User: I am looking at a 76-residue minibinder against a class I SAM-dependent methyltransferase from Planctomycetaceae.

Target: MNEYWEQRKDLNYYKQVNRWLQELTEYKSLIDVGSADTPVATFGEFESRTAINYLPFPQLGGVTCIQADWMETDLKADVITCLQVLEHFEADYLKRFVEKIFRSSRVAILSVPYLWPEGACEGHKQDPVNIQKFLQLTGREPERITIVKDGTRERLVSLFKGDL

Starting design: QKSLSYDEATEILELAKSPALIRFFIRLVRASDDEKEVVRLFKKLAAKPQEESEKIVKAAEDEESFEKLVEELKAQ

Folding the sequences together gives this model.
């Protein structure tokens, strides 16, 4: 049993991401970048599933689990998710990180904290993030964008067309 | 920098019911330092029937037409 996931599995932003992944029925492969202890790579209907994380993380049944730095990989997929990762990077590195996601996918789904106060979460480099800042950091126009509320915490969830 | 609350963002994104309307909202956000002014302008457009508002934004795809539409919305 994954205690981190048990505390988070009912969060609305995971439900929103899973809803969008379930709609993407024409796609066959999924990579979850920065998966940590979540089973996001098991979401939706996909034939090939990969989870990649910089730090060690639990194995998931039916998922290829890779401990690696995303920036050092050559992985590609139809759909790439990257949830609650980008806010940990300085802007220049963030832009390179997300550009690789766009170049490596046909569809990218991203989430970041929405308007979390500066300093509220250790390790965050971008808070607060509003819609304009999110667009500046990602450098592209999303196909879908929504704000999702989980108690007092809000997250921006977006879907982008990738380059593949 | 003036940001939209959750309630404001949810309201406006529910009004942006088509890809064309979402793209126009994004263009407004990129063109402005004030997200609340963007909402004000977008609501004037979204107050029209959806088919009418879609025709309007599709006719405003080039930069000159977009800028004219924004000025017209401001003037209302």
């Amino acid at each position: 049993m994954n205690e981190y996931w048990e505390q988070r599995k009912d969060l609305n932003y995971y439900k929103q991401v899973n809803r969008w992944l379930q709609e993407l029925t024409e796609y066959k492969s999924l990579i979850d970048v920065g998966s940590a202890d979540t089973p996001v790579a098991t979401f939706g209907e996909f034939e090939s599933r990969t989870a990649i994380n910089y730090l060690p993380f639990p194995q998931l049944g039916g998922v290829t689990c890779i401990q690696a730095d995303w920036m050092e990989t050559d992985l590609k997929a139809d759909v790439i998710t990257c949830l609650q990762v980008l806010e940990h990077f300085e802007a220049d590195y963030l832009k390179r990180f997300v550009e690789k996601i766009f170049r490596s996918s046909r569809v990218a789904i991203l989430s970041v904290p929405y308007l979390w106060p500066e300093g509220a979460c250790e390790g965050h480099k971008q808070d607060p993030v509003n819609i304009q800042k999110f667009l500046q950091l990602t450098g592209r126009e999303p196909e879908r964008i929504t704000i999702v509320k989980d108690g007092t915490r809000e997250r921006l969830v977006s879907l982008f067309k990738g380059d593949l | 920098q003036k940001s939209l609350s959750y309630d404001e963002a949810t309201e406006i994104l529910e009004l942006a019911k088509s890809p064309a309307l979402i793209r126009f909202f994004i263009r407004l956000v990129r063109a402005s330092d004030d997200e609340k002014e963007v909402v004000r302008l977008f609501k004037k457009l979204a107050a029209k029937p959806q088919e009418e508002s879609e025709k309007i934004v599709k006719a405003a795809e080039d930069e000159e037409s977009f800028e004219k539409l924004v000025e017209e919305l401001k003037a209302q």

How does it sit?

Reply: The binder's first helix lays Phe25, Ile26 and Val29 across a hydrophobic patch around target Ile131 and Leu135, while its Arg30 forms a salt bridge with target Glu141. Binder Glu35 hydrogen-bonds to the backbone of target Ile131 and Gln132. Binder Tyr6 and Leu13 rest along the target strand from Ile145 to Lys149.

None of these binders has been made or assayed; structures and outcomes alike are computed.

User: What does Leu13Ile/Arg23Phe/Arg30Val do to the binder?

Reply: The modelled interaction gets weaker. In the first helix, Val30 touches target Gln132 but cannot replace the salt bridge to Glu141, while Phe23 gains contact with target Leu135 and Glu141. The binder shifts, and Ile13 only grazes the strand that leucine lay against. The new packing apparently does not cover these losses, and the start remains the baseline.

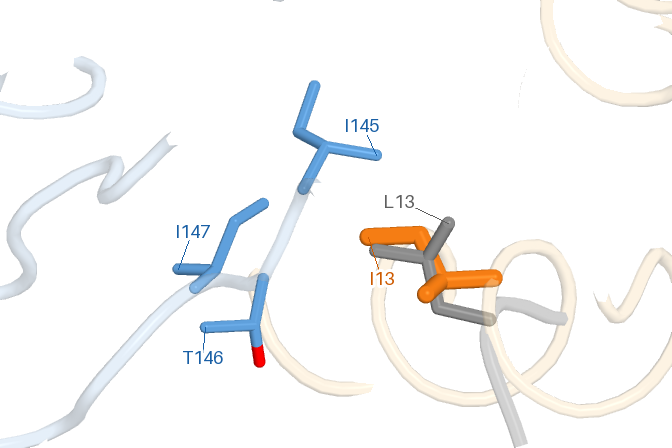
Leu13Ile beside target Ile145, Thr146 and Ile147, with the old side chain gray, the new one orange and target residues blue. Here and below, any dashes link polar atoms that lie close in one sampled model; some don't hold up in repeat predictions, and the text doesn't count them.

User: And Leu4Ile/Phe25Leu?

Reply: This weakens the modelled interaction. Ile4, in the first strand, keeps the backbone hydrogen bond to target Tyr114, but binder positions 25 and 35 both stop packing against target Ile131. Leucine may lack the reach of the aromatic ring.

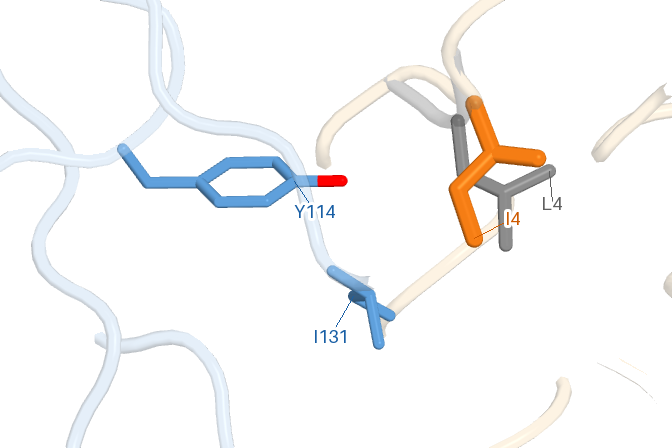
Leu4Ile with target Tyr114 and Ile131.

User: What about Gln1Leu/Arg30Lys/Glu35Ala?

Reply: The modelled interaction becomes much weaker, and the binder cannot be placed reliably. Binder Gln1 has no lasting contact to lose, so the likelier causes are altering the salt bridge to target Glu141 and removing the carboxylate that bonds to the target's backbone.

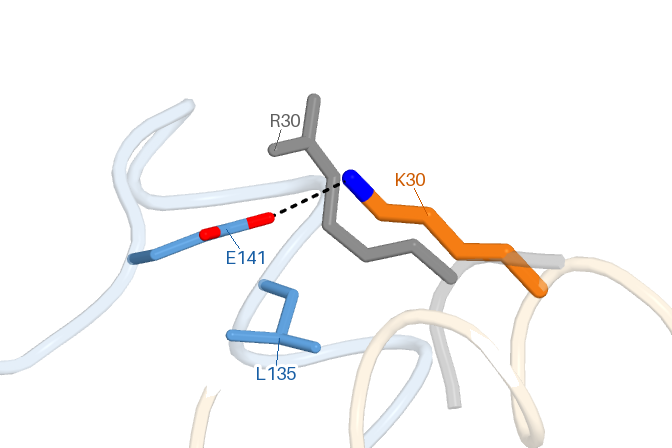
Arg30Lys with target Leu135 and Glu141.

User: How does Tyr6Gln/Leu13Met fare?

Reply: It gives a weaker modelled interaction. Gln6, in the first strand, loses tyrosine's packing against target Ile147, Val148, Lys149 and Glu154. The binder moves, and Met13 pairs backbone to backbone with target Ile147, seemingly too little compensation for the missing ring.

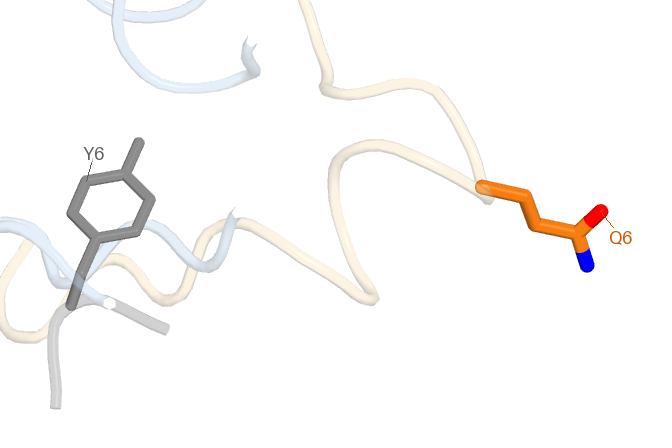
Tyr6Gln, with the old binder overlaid on the new pose.

User: What happens with Ile12Thr/Ser53Ile?

Reply: The modelled interaction gets much stronger, and this design becomes the baseline. Neither position, in the second strand and third helix respectively, holds a steady target contact before or after, so the contacts do not explain the gain.

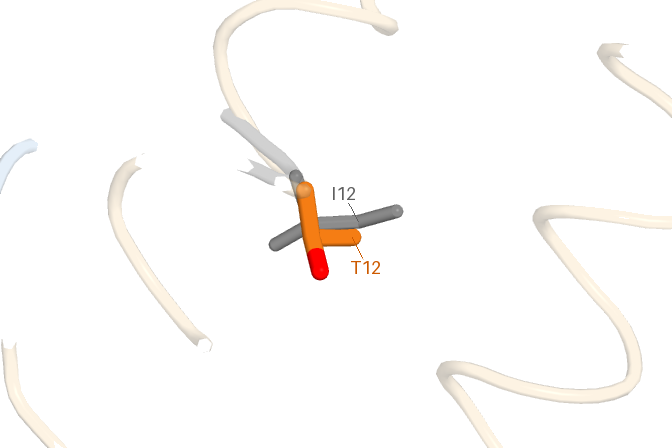
Ile12Thr on the binder.

User: And Leu4Lys/Tyr6Phe/Val29Glu on that baseline?

Reply: The modelled interaction is far weaker. Binder positions 4 and 6 lose their contacts. Glu29 gives up valine's packing against target Leu135 and bonds to the target backbone at Ile131 and Gln132, the site binder Glu35 uses in the baseline. That competition may explain why the binder shifts and loses its salt bridge to target Glu141.

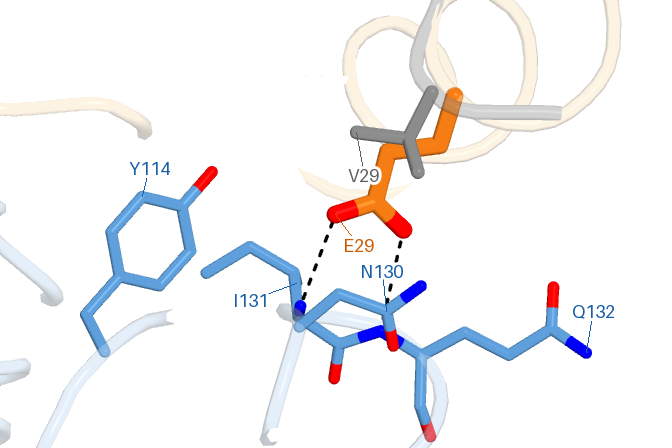
Val29Glu near target Asn130, Ile131 and Gln132, with the old binder overlaid on the new pose.

User: What does Leu4Val/Val29Ala/Glu35Lys do?

Reply: It greatly weakens the modelled interaction, leaving no dependable pose. Ala29 offers the hydrophobic patch less surface, and Lys35 puts a positive charge where glutamate accepts hydrogen bonds at the start of a target helix. Such sites generally suit a negative charge, though neither edit is isolated here.

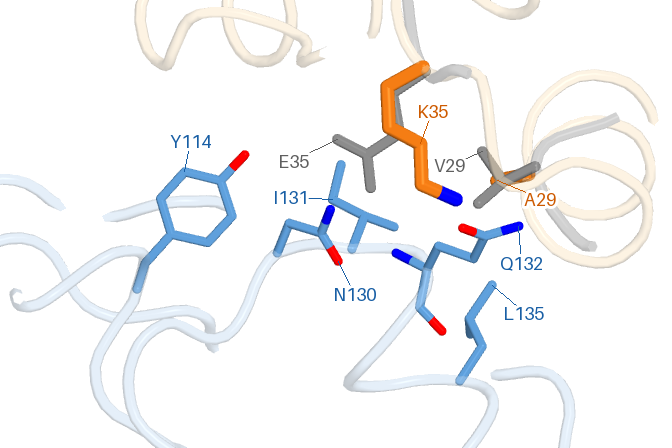
Glu35Lys and Val29Ala overlaid on the earlier pose, near target Ile131, Gln132 and Leu135.

User: How about Gln1Glu/Tyr6Glu?

Reply: A much weaker modelled interaction results. Binder position 1 stays free, while Glu6 loses the ring's contacts with target Ile147, Lys149 and Glu154, and the binder repositions. Glutamine and phenylalanine also lose these contacts, suggesting that this pose prefers tyrosine specifically.

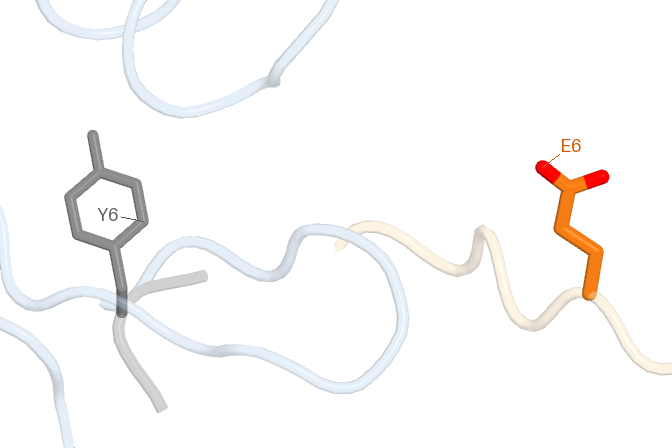
Tyr6Glu, with the old binder overlaid on the new pose.

User: And Lys2Phe/Leu4Lys/Glu35Leu?

Reply: The modelled interaction weakens sharply, and the binder's placement is uncertain. Leucine's side chain cannot make the hydrogen bonds that binder Glu35 forms with target Asn130, Ile131 and Gln132. That seems a likelier cause than replacing binder Lys2, which has no steady partner, or Leu4, which bonds through its backbone.

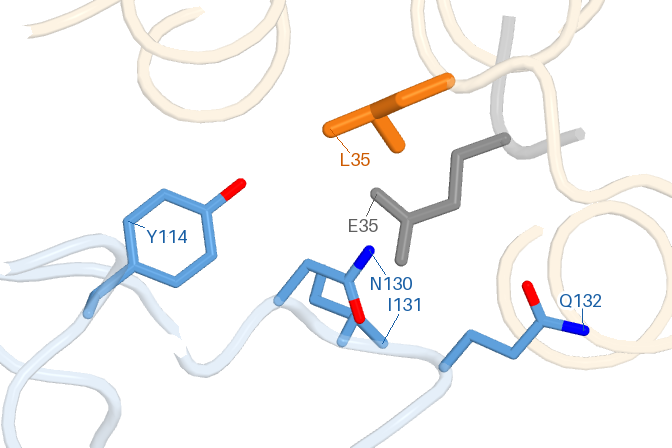
Glu35Leu with target Tyr114, Asn130, Ile131 and Gln132.

User: What comes of Ser3Thr/Arg30His/Glu35His?

Reply: The modelled interaction is much weaker, with no trustworthy pose. All three original side chains make polar contacts: Ser3 with target Asn130, Arg30 with target Glu141 and Glu35 with the target backbone. Histidine, being mostly neutral, probably substitutes poorly for either charged residue.

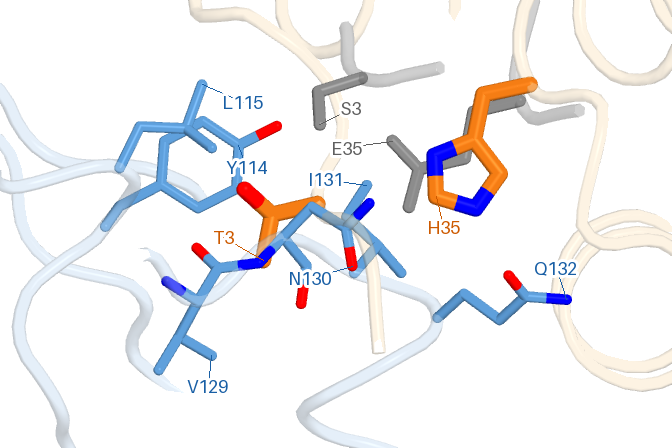
Glu35His and Ser3Thr overlaid on the earlier pose, near target Leu115, Asn130, Ile131 and Gln132.

User: What about Leu15Ile/Lys17His/Ile22Val?

Reply: This makes the modelled interaction much stronger and becomes the baseline. Position 15, previously unengaged in the second strand, now pairs its backbone with target Ile145. Val22 settles against target Glu143, which isoleucine only brushes, and loop residue His17 comes into light contact with target Glu23 and Arg144. Binder Thr12 also gains packing against target Val148. Better pairing between binder and target strands is a plausible reason, but no single edit can take the credit.

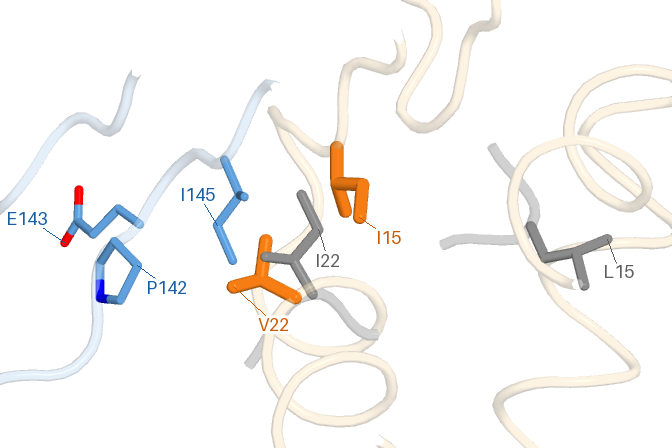
Ile22Val and Leu15Ile with target Pro142, Glu143 and Ile145.

User: How does Thr10Phe/Leu13Lys/Val29Ile compare with that?

Reply: Its modelled interaction is far weaker, and no reliable pose emerges. In the baseline, Thr10 touches target Asn12, Leu13 pairs with target Ile147, and Val29 meets target Ile131 and Gln132. Extra bulk or a charge beside the hydrophobic strand residues could disturb that fit, but the cause is unresolved.

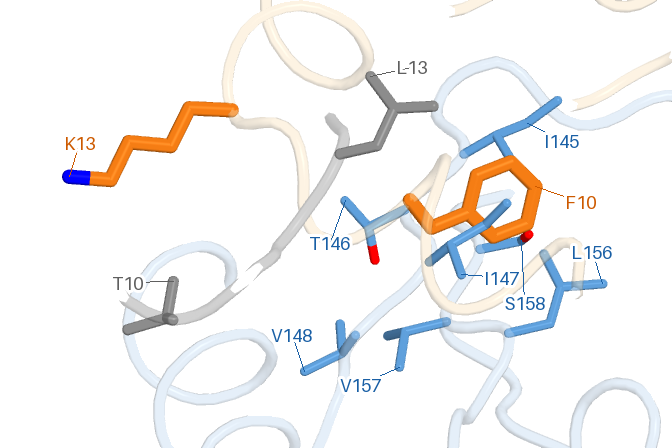
Thr10Phe and Leu13Lys overlaid on the earlier pose, near target Ile145 through Val148.

User: And Glu11Trp/Leu13Trp/His17Tyr?

Reply: The modelled interaction gets weaker. Both tryptophans lie against the target strand and bond to its backbone, and Tyr17 adds hydrogen bonds to target Arg19 and Glu23. However, the salt bridge from binder Glu11 to target Lys149 disappears, which may outweigh the added contacts.

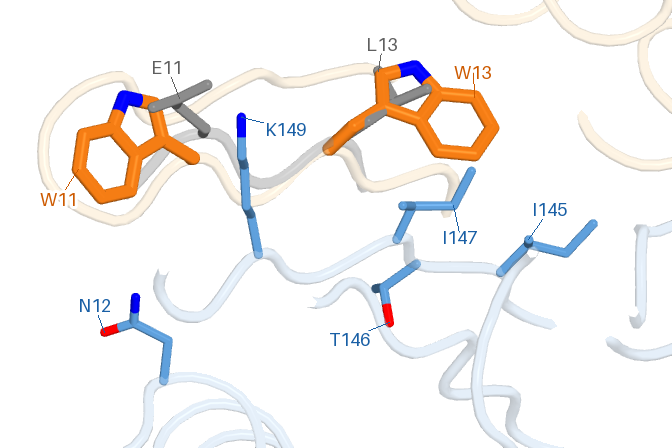
Leu13Trp and Glu11Trp with target Ile145, Ile147 and Lys149.

User: What does Ala9Lys/Glu72Lys do?

Reply: It leaves the modelled interaction about the same, so the baseline stays. Neither the loop position nor the one in the fourth helix engages the target, before or after.

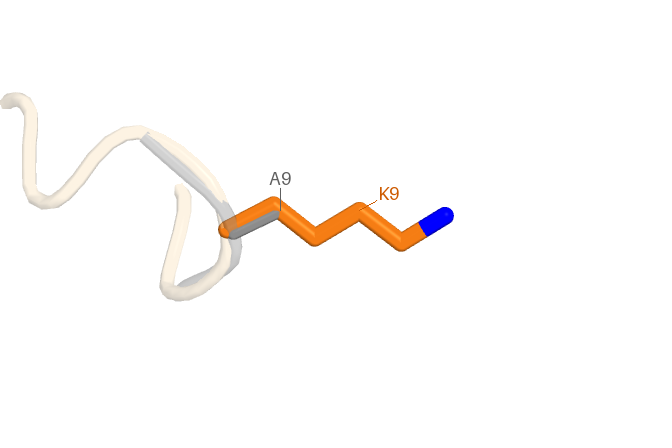
Ala9Lys on the binder.

User: How about Ala16Ser/Phe24Leu?

Reply: The modelled interaction is essentially unchanged. Loop residue Ser16 rests against target Arg144 as alanine does, and position 24 in the first helix remains unengaged. Binder Lys36 loses contact with target Leu115 at no evident cost. Neither edit is kept.

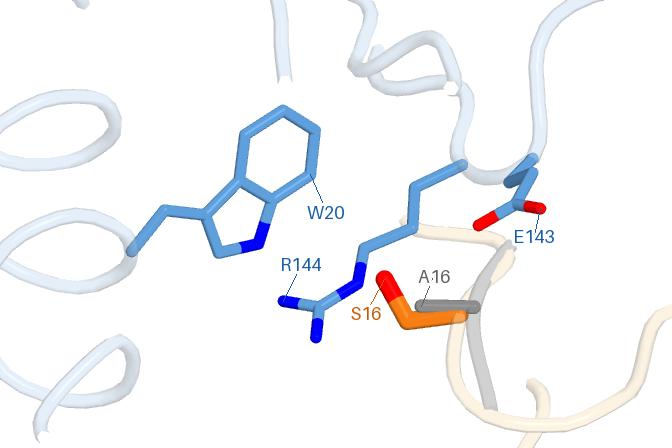
Ala16Ser with target Trp20, Glu143 and Arg144.

User: And Arg23Lys/Lys44Glu?

Reply: The modelled interaction holds about level, and the baseline stands. These positions in the first and second helices have no steady target partner in either design, which probably explains why even a charge reversal is tolerated.

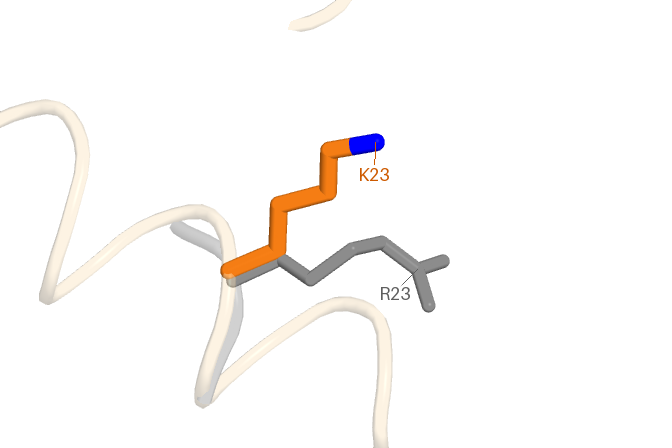
Arg23Lys on the binder.

User: What happens with Ser3Ile/Ala16Ser?

Reply: There is little change in the modelled interaction, and the edits are not carried forward. Binder loop position 3 is already off the interface in this baseline and stays so. Ser16 again meets target Arg144, while binder Val22 adds contact with target Ile145 without clear benefit.

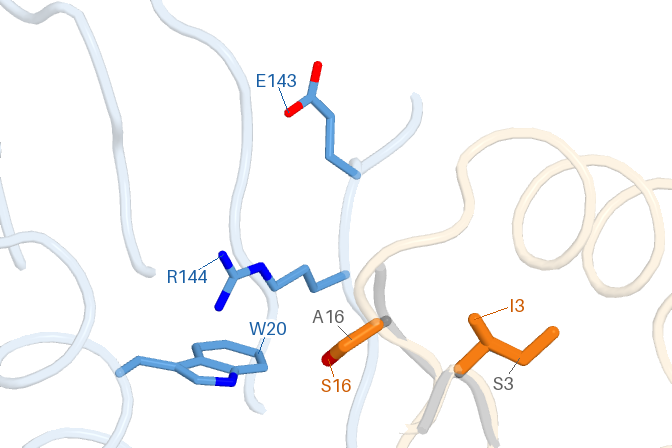
Ala16Ser and Ser3Ile, with target Trp20, Glu143 and Arg144.

User: What about Thr10Arg/Glu14Asn/Val22Ile?

Reply: The modelled interaction becomes much weaker. Asn14, in the second strand, loses glutamate's salt bridge to target Arg19, hydrogen bond to Trp20 and packing against Thr146. Arg10 leaves target Asn12, and Ile22 only skims target Glu143. The binder shifts and also loses its salt bridge to target Lys149, suggesting that the strand's contacts depend on one another.

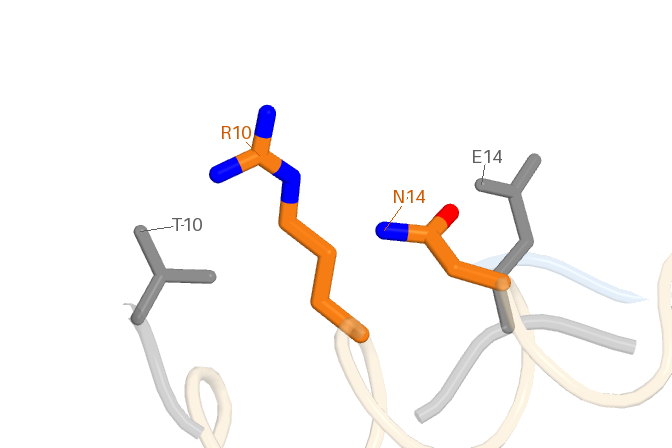
Glu14Asn and Thr10Arg, with the old binder overlaid on the new pose.

User: Which design is best overall, and what does this target want?

Reply: The best carries Ile12Thr/Leu15Ile/Lys17His/Ile22Val/Ser53Ile. Its modelled interaction is much stronger than the starting design's, and its interface is predicted with confidence.

Final design: QKSLSYDEATETLEIAHSPALVRFFIRLVRASDDEKEVVRLFKKLAAKPQEEIEKIVKAAEDEESFEKLVEELKAQ

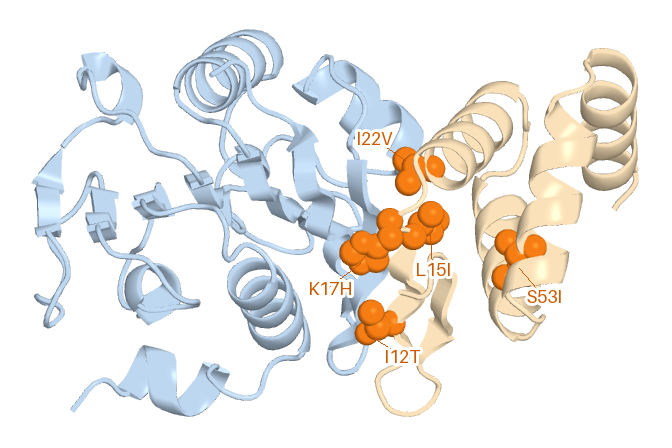
The final complex, with the target pale blue, the binder pale orange and side chains that differ from the start as orange spheres.

The predictions favor a binder strand paired with the target's, with binder Leu13 and Ile15 bonded to the backbone of target Ile147 and Ile145. Acidic side chains support it, Glu11 reaching target Lys149 and Glu14 reaching target Arg19 and Trp20. Compact residues suit the nearby binder positions: threonine at 10 and 12, alanine or serine at 16, and valine at 22.

They also favor a hydrophobic helix face, with binder Phe25, Ile26 and Val29 covering the patch around target Ile131 and Leu135. Beside it, binder Arg30 pairs with target Glu141, and binder Glu35 offers a carboxylate to the target backbone at Ile131 and Gln132.

Because the edits come in groups, individual roles remain inferences. The predictions argue against replacing binder Glu35 or Arg30, removing the strand's acids, shrinking Phe25, or putting a charge at binder position 13 or 29. Adding aromatic contacts at the expense of a salt bridge does not improve predicted binding in these designs.